The site on this histidine phosphatase family protein from Alphaproteobacteria is chemically mixed. Its loops present acidic, basic and neutral polar groups, while neighbouring helices add nonpolar surface. A binder has to cover this uneven terrain while replacing the hydrogen bonds to water that it displaces. All structures and binding outcomes described here come from computation, not measurement.

Target sequence: MKSILTLASAALCLAACSQPTPSFAHPDLLALAPEAVRADLIAADRHVLVVRHAMKIAPDCNGMECPLSPDGEAMVDRLAGLIGATPMDRAYASAACRTRLTAAAGGIPVVAHQAVDGYAVDCAEGETVSRQRSDAYADVDAAMTGWTLVGEHSNTSCLWMAAYAGAEAAQAAGCDGEGRLPEDAYGDVFWLYGRGDEWSLTVLPGAFSLGD

Starting binder, a 93-residue minibinder: MSEEEREVEEYLALVERLLEENKERGDGRLRLYLLQQRRVLEYMLHKLRNGPDAPYPESGRDAEYYEDQAAAAMQELRELREQDRKRRRREQQ

Computed backbone of the complex, before any changes:
Amino acid sequence: MKSILTLASAALCLAACSQPTPSFAHPDLLALAPEAVRADLIAADRHVLVVRHAMKIAPDCNGMECPLSPDGEAMVDRLAGLIGATPMDRAYASAACRTRLTAAAGGIPVVAHQAVDGYAVDCAEGETVSRQRSDAYADVDAAMTGWTLVGEHSNTSCLWMAAYAGAEAAQAAGCDGEGRLPEDAYGDVFWLYGRGDEWSLTVLPGAFSLGD
Amino acid sequence: MSEEEREVEEYLALVERLLEENKERGDGRLRLYLLQQRRVLEYMLHKLRNGPDAPYPESGRDAEYYEDQAAAAMQELRELREQDRKRRRREQQ
């Protein structure tokens, strides 16, 4: 009895050691997800993490070059910590420095969308400029698998959510009837996950907020 | 009216027509996109009519994402107009 069970246990251990089971690339993000959706997140082929930019230096700092505040920088560090050592496969952002700096938490160069010649500002080394958000959608649609991080604004976050999970899901996540997140909402992760051509959305509220 | 102001008004009319047509289709993804483009165009028109420093009613806190989007908006709207023209030509055949 014990010998048969021990042999079966040893065989399972040997199979696991000889052919490692693929681990989830971002386990700290998964740990924040609602229990009810974790199996679906693990089964998904593609993941798009949409985030509003972290806190800017001042409420009236409105230029494309407007930097993050020290709290905003700490928020980006927290997001990078959740992502961990495995970098994103793709990173996109709206053209402003604060959205690009936030998407840099993905550990790879950020491709700015909506930027054209003369609009992009120099925020970080190695940045690549995309022409339109639809180009980033096309890259996501063409990918077979993988992880994408997107740095957006309170309104353009809602465009990503609606594009993949639909307007009703975006509204359930906090987008109002004009397609905007609340002005004072920072630190949420809007997690789009796809299996085949079906996409779903879950929210990690306050995932990279500083407060307890 | 300046040439820039007239062009923005023409794009606003396009977006308004597409919003009206979309009511019958019920495409929520397109609706949110068109609503946001309409707000960008209204912002641009406000600045053209009242001066580059004129405050916009949605306060200064979020004005910057309109400025970000306005910088790219004319290219996106040019493409939207081309797609609409192609669609209408196919529907007339």
């Amino acid at each position: 009895m014990k010998s048969i069970l021990t042999l079966a246990s040893a065989a399972l251990c040997l199979a696991a050691c000889s052919q490692p089971t693929p681990s989830f690339a971002h386990p700290d993000l998964l740990a924040l997800a609602p229990e009810a959706v974790r199996a679906d997140l693990i089964a998904a082929d593609r993941h798009v993490l949409v985030v509003r930019h972290a806190m800017k230096i001042a409420p009236d700092c409105n230029g494309m070059e407007c930097p993050l505040s020290p709290d905003g920088e700490a928020m980006v560090d927290r997001l990078a910590g959740l992502i961990g050592a495995t970098p994103m496969d793709r990173a996109y952002a709206s053209a402003a420095c604060r959205t690009r700096l936030t998407a840099a938490a993905g550990g790879i160069p950020v491709v700015a969308h909506q930027a054209v010649d003369g609009y992009a500002v120099d925020c970080a080394e190695g940045e690549t400029v995309s022409r339109q958000r639809s180009d980033a959608y096309a890259d996501v649609d063409a990918a077979m698998t993988g992880w994408t991080l997107v740095g957006e604004h309170s309104n353009t976050s809602c465009l990503w959510m609606a594009a993949y999970a639909g307007a009703e899901a975006a509204q359930a996540a906090g987008c109002d009837g004009e397609g905007r997140l609340p002005e004072d909402a920072y630190g949420d992760v809007f997690w789009l996950y796809g299996r085949g051509d079906e996409w779903s959305l879950t929210v990690l509220p306050g995932a990279f907020s500083l407060g307890d | 009216m300046s040439e820039e102001e007239r062009e923005v008004e023409e794009y606003l009319a396009l977006v308004e027509r597409l919003l009206e047509e979309n009511k019958e289709r019920g495409d929520g993804r397109l609706r949110l996109y068109l609503l946001q483009q309409r707000r960008v165009l209204e912002y641009m028109l406000h600045k053209l009519r009242n001066g580059p420093d004129a405050p916009y009613p949605e306060s200064g806190r979020d004005a910057e994402y309109y400025e970000d989007q306005a910088a790219a908006a004319m290219q996106e709207l040019r493409e939207l107009r081309e797609q609409d023209r192609k669609r209408r030509r196919r529907e007339q055949q």

The binder meets the target mainly through its helices 2 and 3. Each variant makes one substitution in the binder and is compared with the baseline, the best design up to that point.

## Variant 1: Q36E

With Q36E in helix 2, predicted affinity falls. Q36 rests against target N155 and L159, hydrogen bonding to N155 and to the backbone of N155 and G179. The variant has no reliable bound model. Glutamate keeps the shape of glutamine but cannot donate hydrogen bonds, and its charge is probably costly to bury here.

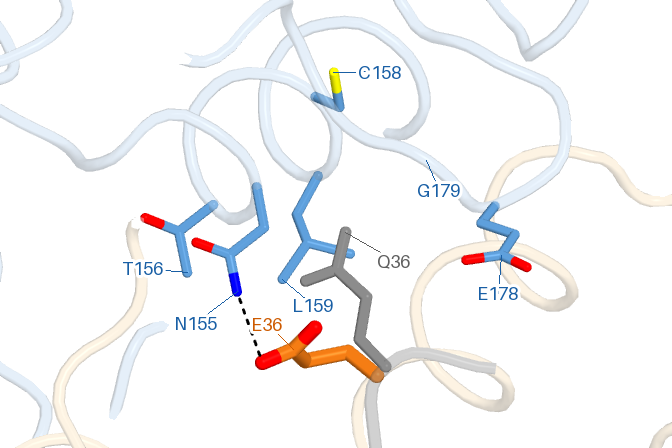
Q36E near target N155, L159 and G179, with the old side chain gray, the new one orange and target residues blue. Here and below, any dashes link polar atoms that lie close in one sampled model; the description keeps to bonds found in a majority of the models.

## Variant 2: R61P

R61P, in helix 3, is predicted to bind more weakly. R61 only grazes target E183, and the variant cannot be docked with confidence. So slight a contact explains little, although losing a positive charge near an acidic residue or constraining the backbone could contribute.

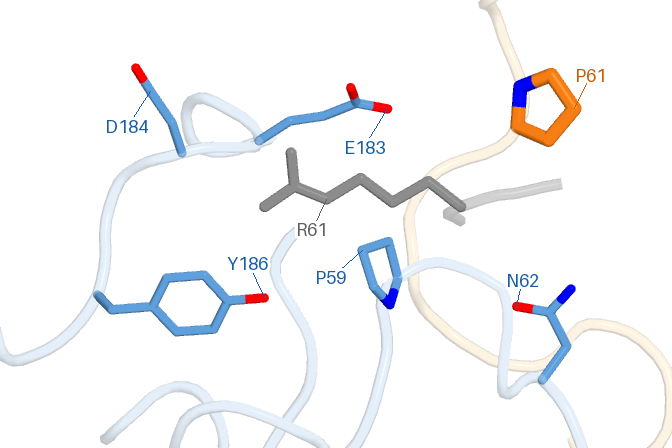
R61P overlaid on the baseline pose, near target P59, N62 and E183.

## Variant 3: E64R

Predicted affinity decreases with E64R in helix 3. E64 lies against target K56 and N62 and forms a salt bridge with the lysine. No dependable pose emerges for the arginine variant, plausibly because an attractive charge pair becomes a repulsive one.

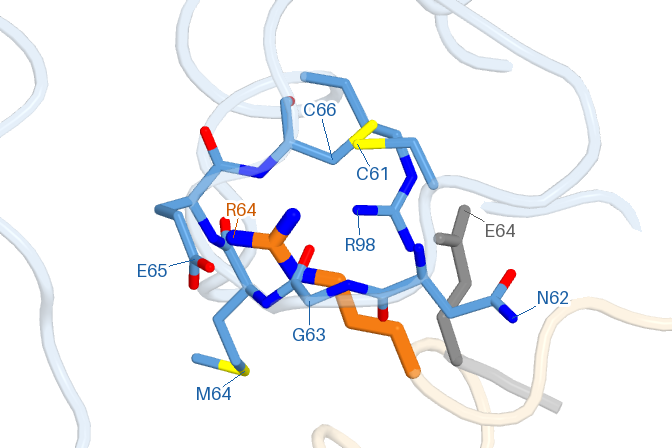
E64R superimposed on the baseline pose, near target N62, M64 and R98.

## Variant 4: Y66L

Y66L, in helix 3, raises predicted affinity sharply and becomes the baseline. The tyrosine only brushes target R180, and the leucine makes no lasting target contact.

The differences appear elsewhere. Binder R31 gains a hydrogen bond to the backbone of target G177, R61 settles against target E183, and E64 against target H53. Binder L32 leaves target A167, and E64 leaves target N62. The benefit therefore seems indirect: a smaller side chain may let the helices seat differently.

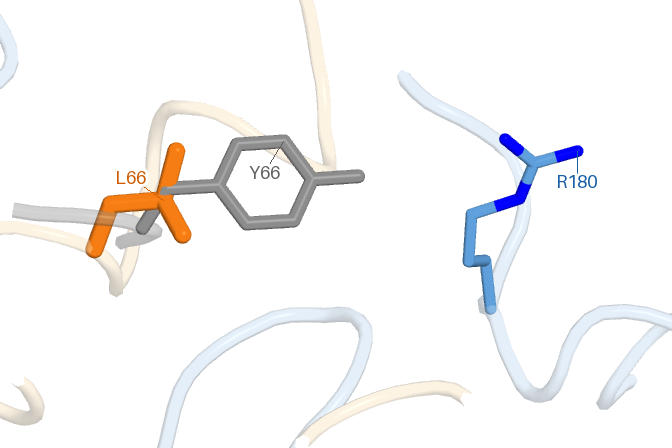
Y66L beside target R180.

## Variant 5: G60Q

G60Q, in helix 3, leaves predicted affinity essentially unchanged. Glycine has only marginal contact with target E183, whereas glutamine hydrogen bonds to the backbone of target P59. Binder A72 meanwhile loses contact with target Q114. The new bond may merely replace one to water, and G60 is kept.

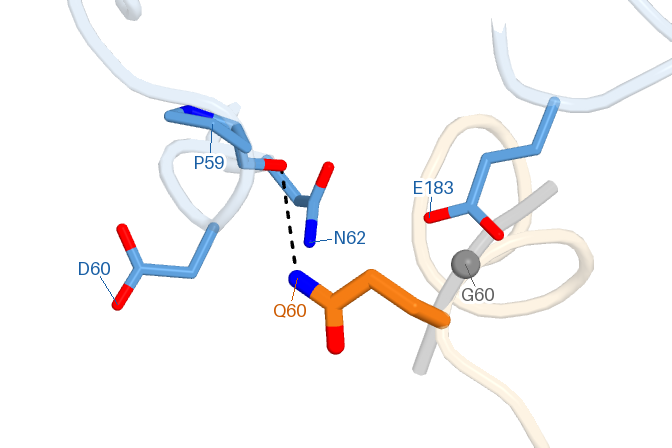
G60Q near target P59 and E183.

## Variant 6: R31E

Predicted affinity falls steeply with R31E in helix 2. R31 hydrogen bonds to the backbone of target G177, while glutamate finds no stable partner, and binder E76 also loses its packing on target Q132. A carboxylate cannot donate to a backbone carbonyl and is probably unwelcome near target D176 and E178.

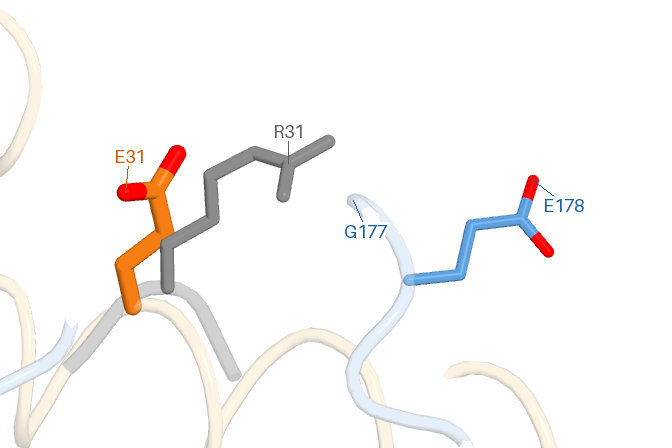
R31E beside target G177 and E178.

## Variant 7: D62S

The helix 3 variant D62S is predicted to bind much more weakly. Binder D62 forms a salt bridge with target R180, and the serine variant has no well-defined placement. Serine is shorter and neutral, so the result suggests that this charge pair helps hold the binder in position.

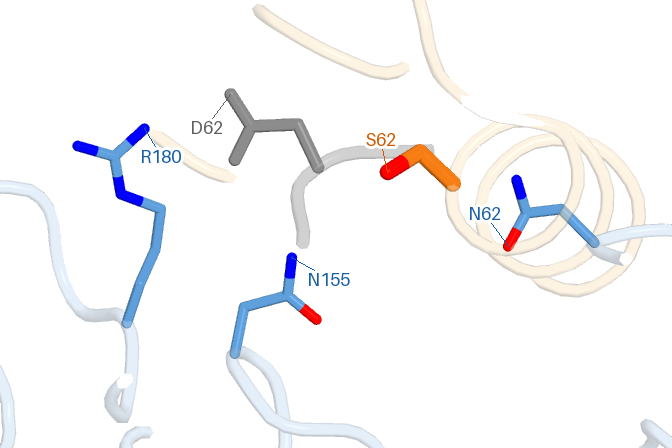
D62S laid onto the baseline pose, near target N62, N155 and R180.

## Variant 8: D68L

D68L, in helix 3, causes a large decrease in predicted affinity. D68 fits against target M64, A96 and H153, hydrogen bonding to H153 and to the backbone of A95 and A96. With leucine, the binding mode is uncertain. Its branched shape resembles aspartate, but it would presumably cover these polar groups without satisfying them.

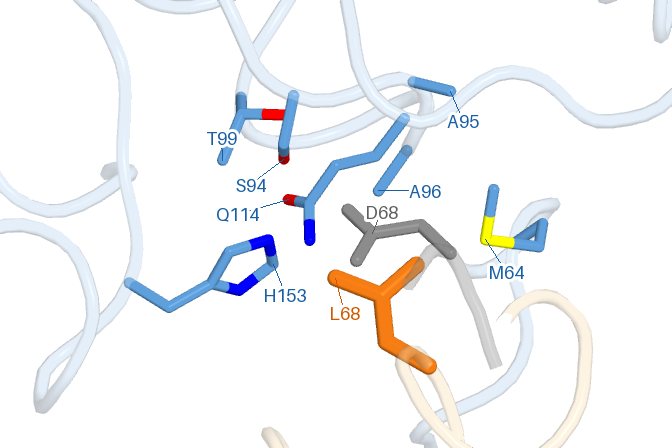
D68L among target M64, A95, A96 and H153.

## Variant 9: R29F

With R29F in helix 2, the binder is predicted to bind much more tightly, and this variant becomes the baseline. R29 lies on target A162 and A163 and hydrogen bonds to the A163 backbone. Phenylalanine gives up that bond but keeps the alanine contacts and extends to target Y137 and L159.

This largely nonpolar patch probably suits an aromatic ring better than a flexible, charged side chain. The gain comes despite binder E64 losing its packing on target H153.

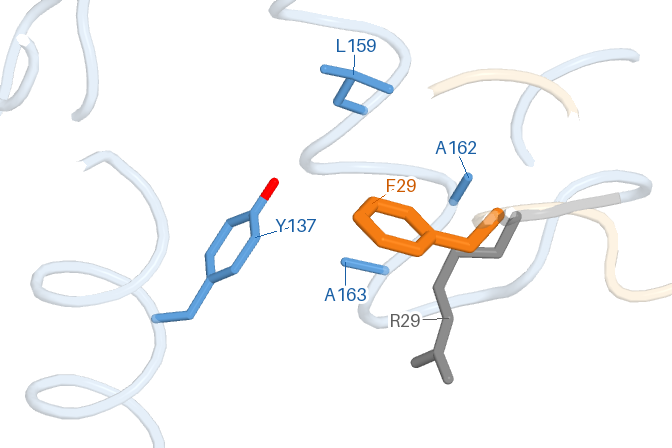
R29F against target Y137, L159, A162 and A163.

## Variant 10: L32H

Predicted affinity drops markedly with L32H in helix 2. L32 now sits against target G179, and the histidine variant yields no trustworthy pose. Glycine allows close approach to the backbone, and a rigid, polar ring may fit that space less well than leucine.

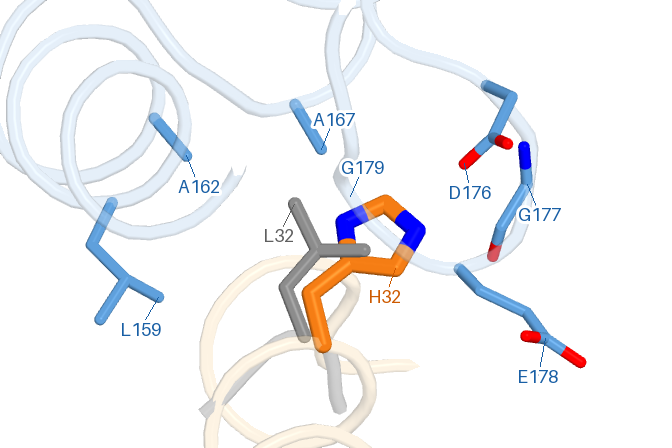
L32H overlaid on the baseline pose, near target L159, A162 and G179.

## Variant 11: E67S

E67S, in helix 3, lowers predicted affinity. E67 lies across target G63 and M64, whereas serine only skims target N62. Binder D68 also loses its hydrogen bond to the backbone of target A95. Serine seems too short to cover this loop, which may in turn unsettle the neighbouring aspartate.

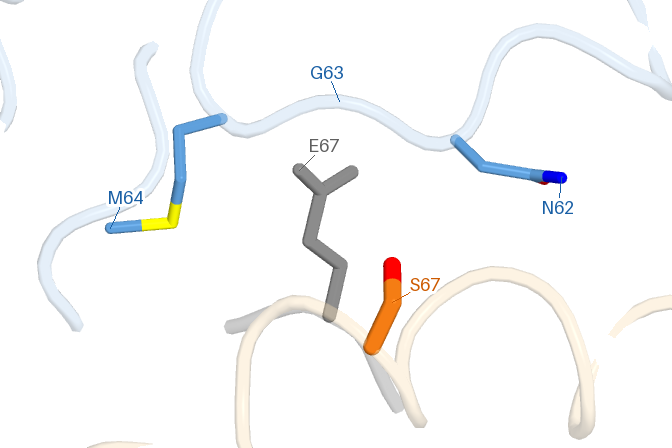
E67S beside target N62, G63 and M64.

## Variant 12: Q75E

Predicted affinity holds about level with Q75E in helix 3. Both side chains rest on target Q132, although binder E76 loses its own contact with that residue. The position appears to accept either an amide or a carboxylate of this size, and Q75 is retained.

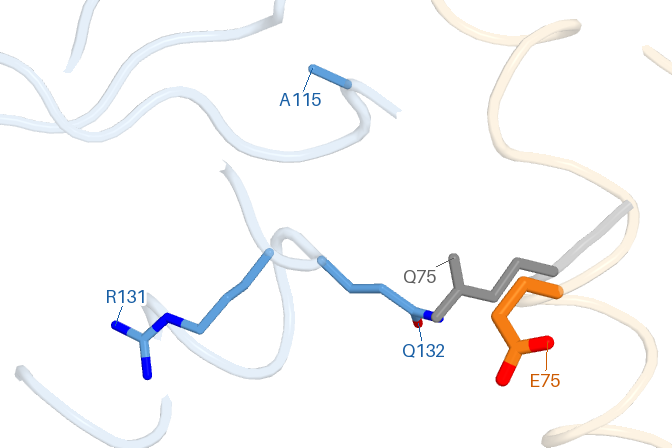
Q75E near target R131 and Q132.

## Variant 13: F29Y

F29Y, in helix 2, is predicted to bind about as tightly as the baseline. Tyrosine preserves the packing on target Y137, L159, A162 and A163 and adds a hydrogen bond to Y137. The shared ring probably supplies the benefit, with the new bond roughly repaying the cost of taking a hydroxyl out of water. F29 stays.

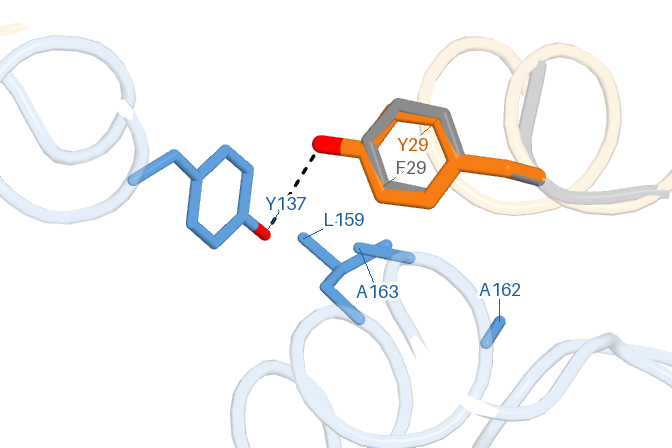
F29Y against target Y137, L159, A162 and A163.

## Variant 14: E64P

With E64P in helix 3, predicted affinity decreases greatly. In the current baseline, E64 forms a salt bridge with target R52 and hydrogen bonds to target S154 and its backbone, while its own backbone bonds to target R98. Proline only packs against target N62.

Binder E67 also comes away from target G63 and M64, and D68 loses its bond to the backbone of target A95. Proline may distort the helix, but the decrease with arginine as well suggests that the carboxylate itself matters.

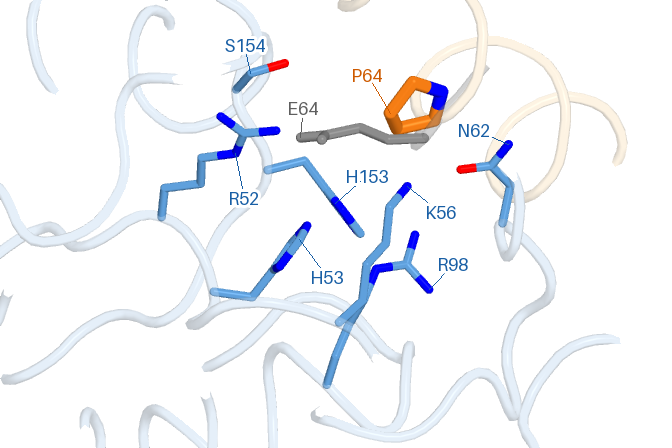
E64P among target R52, N62, R98 and S154.

## Variant 15: E67K

The E67K variant, altered in helix 3, is predicted to bind far more weakly. E67 covers target G63 and M64, and no confident complex is obtained with lysine. Taken with E67S, this suggests that length alone is insufficient and negative charge may help. E67 has no salt bridge to the target, however, so its contacts do not settle the cause.

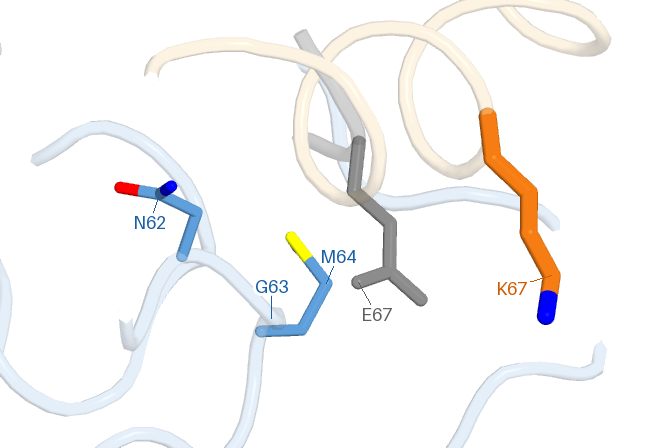
E67K beside target N62, G63 and M64.

## Variant 16: A72S

A72S, in helix 3, makes no appreciable difference to predicted affinity. Alanine touches target Q114, and serine keeps that contact while adding a hydrogen bond to it. Either small residue seems to fit, with the bond offering little advantage over solvation. The baseline keeps A72.

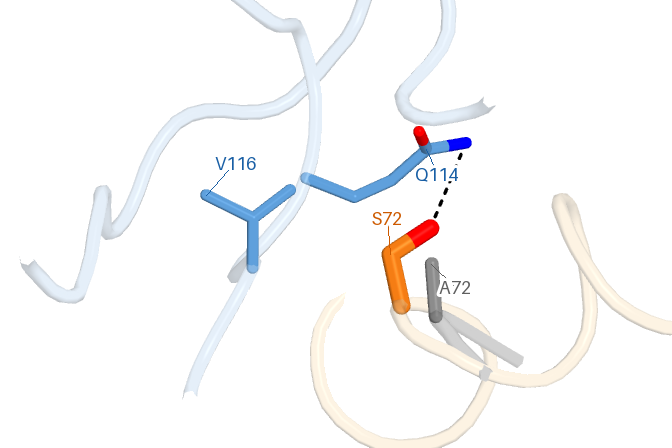
A72S near target Q114 and V116.

## Variant 17: Y65R

Y65R, in helix 3, produces a steep fall in predicted affinity. The tyrosine packs against target H153 and N155, whereas arginine instead hydrogen bonds to target S154. Binder Q36 loses its hydrogen bond to target N155, and E64 loses both its salt bridge with target R52 and its backbone bond to target R98. The ring probably supports the surrounding polar network, and another positive charge may be poorly tolerated near the target's arginines.

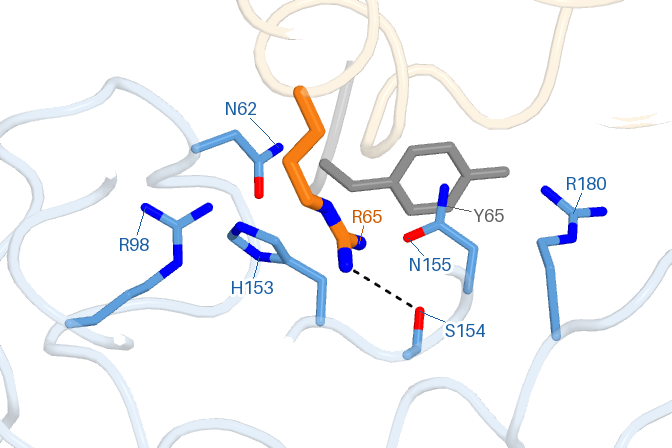
Y65R among target R98, H153, S154, N155 and R180.

## Variant 18: R61E

Predicted affinity decreases with R61E in helix 3. R61 now forms a salt bridge with target D176 and lies against target E183 and R180, despite sharing the charge of R180. Glutamate keeps contact with E183 and hydrogen bonds to it through its own backbone, but loses the salt bridge and brings negative charges together.

Elsewhere, binder Q36 loses a hydrogen bond to target N155, E64 its backbone bond to target R98, and E67 its contact with target G63. As proline also lowers predicted affinity, this position appears to favor a positive charge.

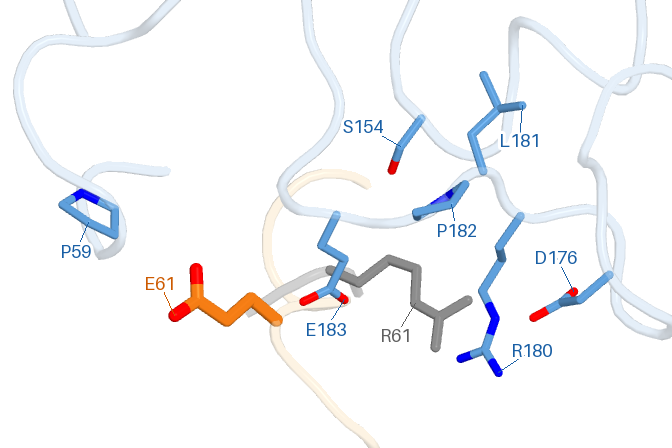
R61E near target D176, R180 and E183.

## The final design and the site's preferences

The best design overall carries Y66L and R29F. It is predicted to bind much more tightly than the starting binder, and its interface is modelled with confidence.

Final sequence: MSEEEREVEEYLALVERLLEENKERGDGFLRLYLLQQRRVLEYMLHKLRNGPDAPYPESGRDAEYLEDQAAAAMQELRELREQDRKRRRREQQ

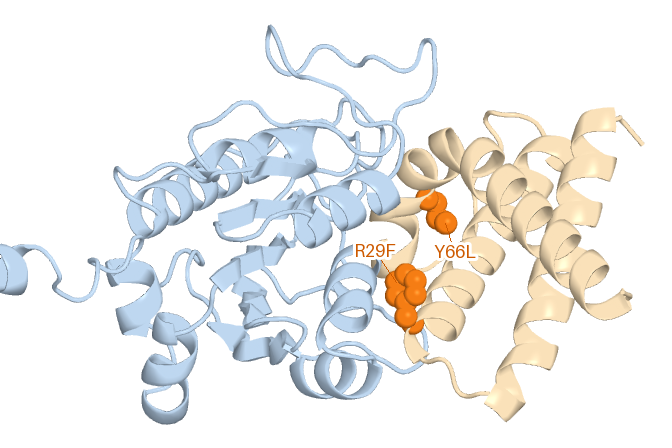
The final complex, with the target pale blue, the binder pale orange and the side chains that differ from the start as orange spheres.

On binder helix 2, the predictions favor an aromatic ring at position 29, either phenylalanine or tyrosine, over the patch formed by target Y137, L159, A162 and A163. They favor arginine at 31 to bond with the target G177 backbone, leucine at 32 against target G179, and a neutral amide at 36 beside target N155.

On helix 3, they favor matched polar groups: R61 with target D176, D62 with target R180, E64 with target R52 and S154, and D68 with target H153 and the A95 and A96 backbone. Binder Y65 supplies a ring against target H153 and N155, and E67 covers target G63 and M64. Leucine is preferred to tyrosine at 66, apparently for indirect reasons.

The predictions disfavor charge reversal at binder positions 31, 61, 64 and 67, proline at 61 or 64, and serine at 62 or 67. They also disfavor glutamate at 36, histidine at 32, arginine at 65 and leucine at 68. Positions 60, 72 and 75 tolerate the substitutions tried, and extra hydrogen bonds at 29, 60 and 72 bring no clear predicted gain.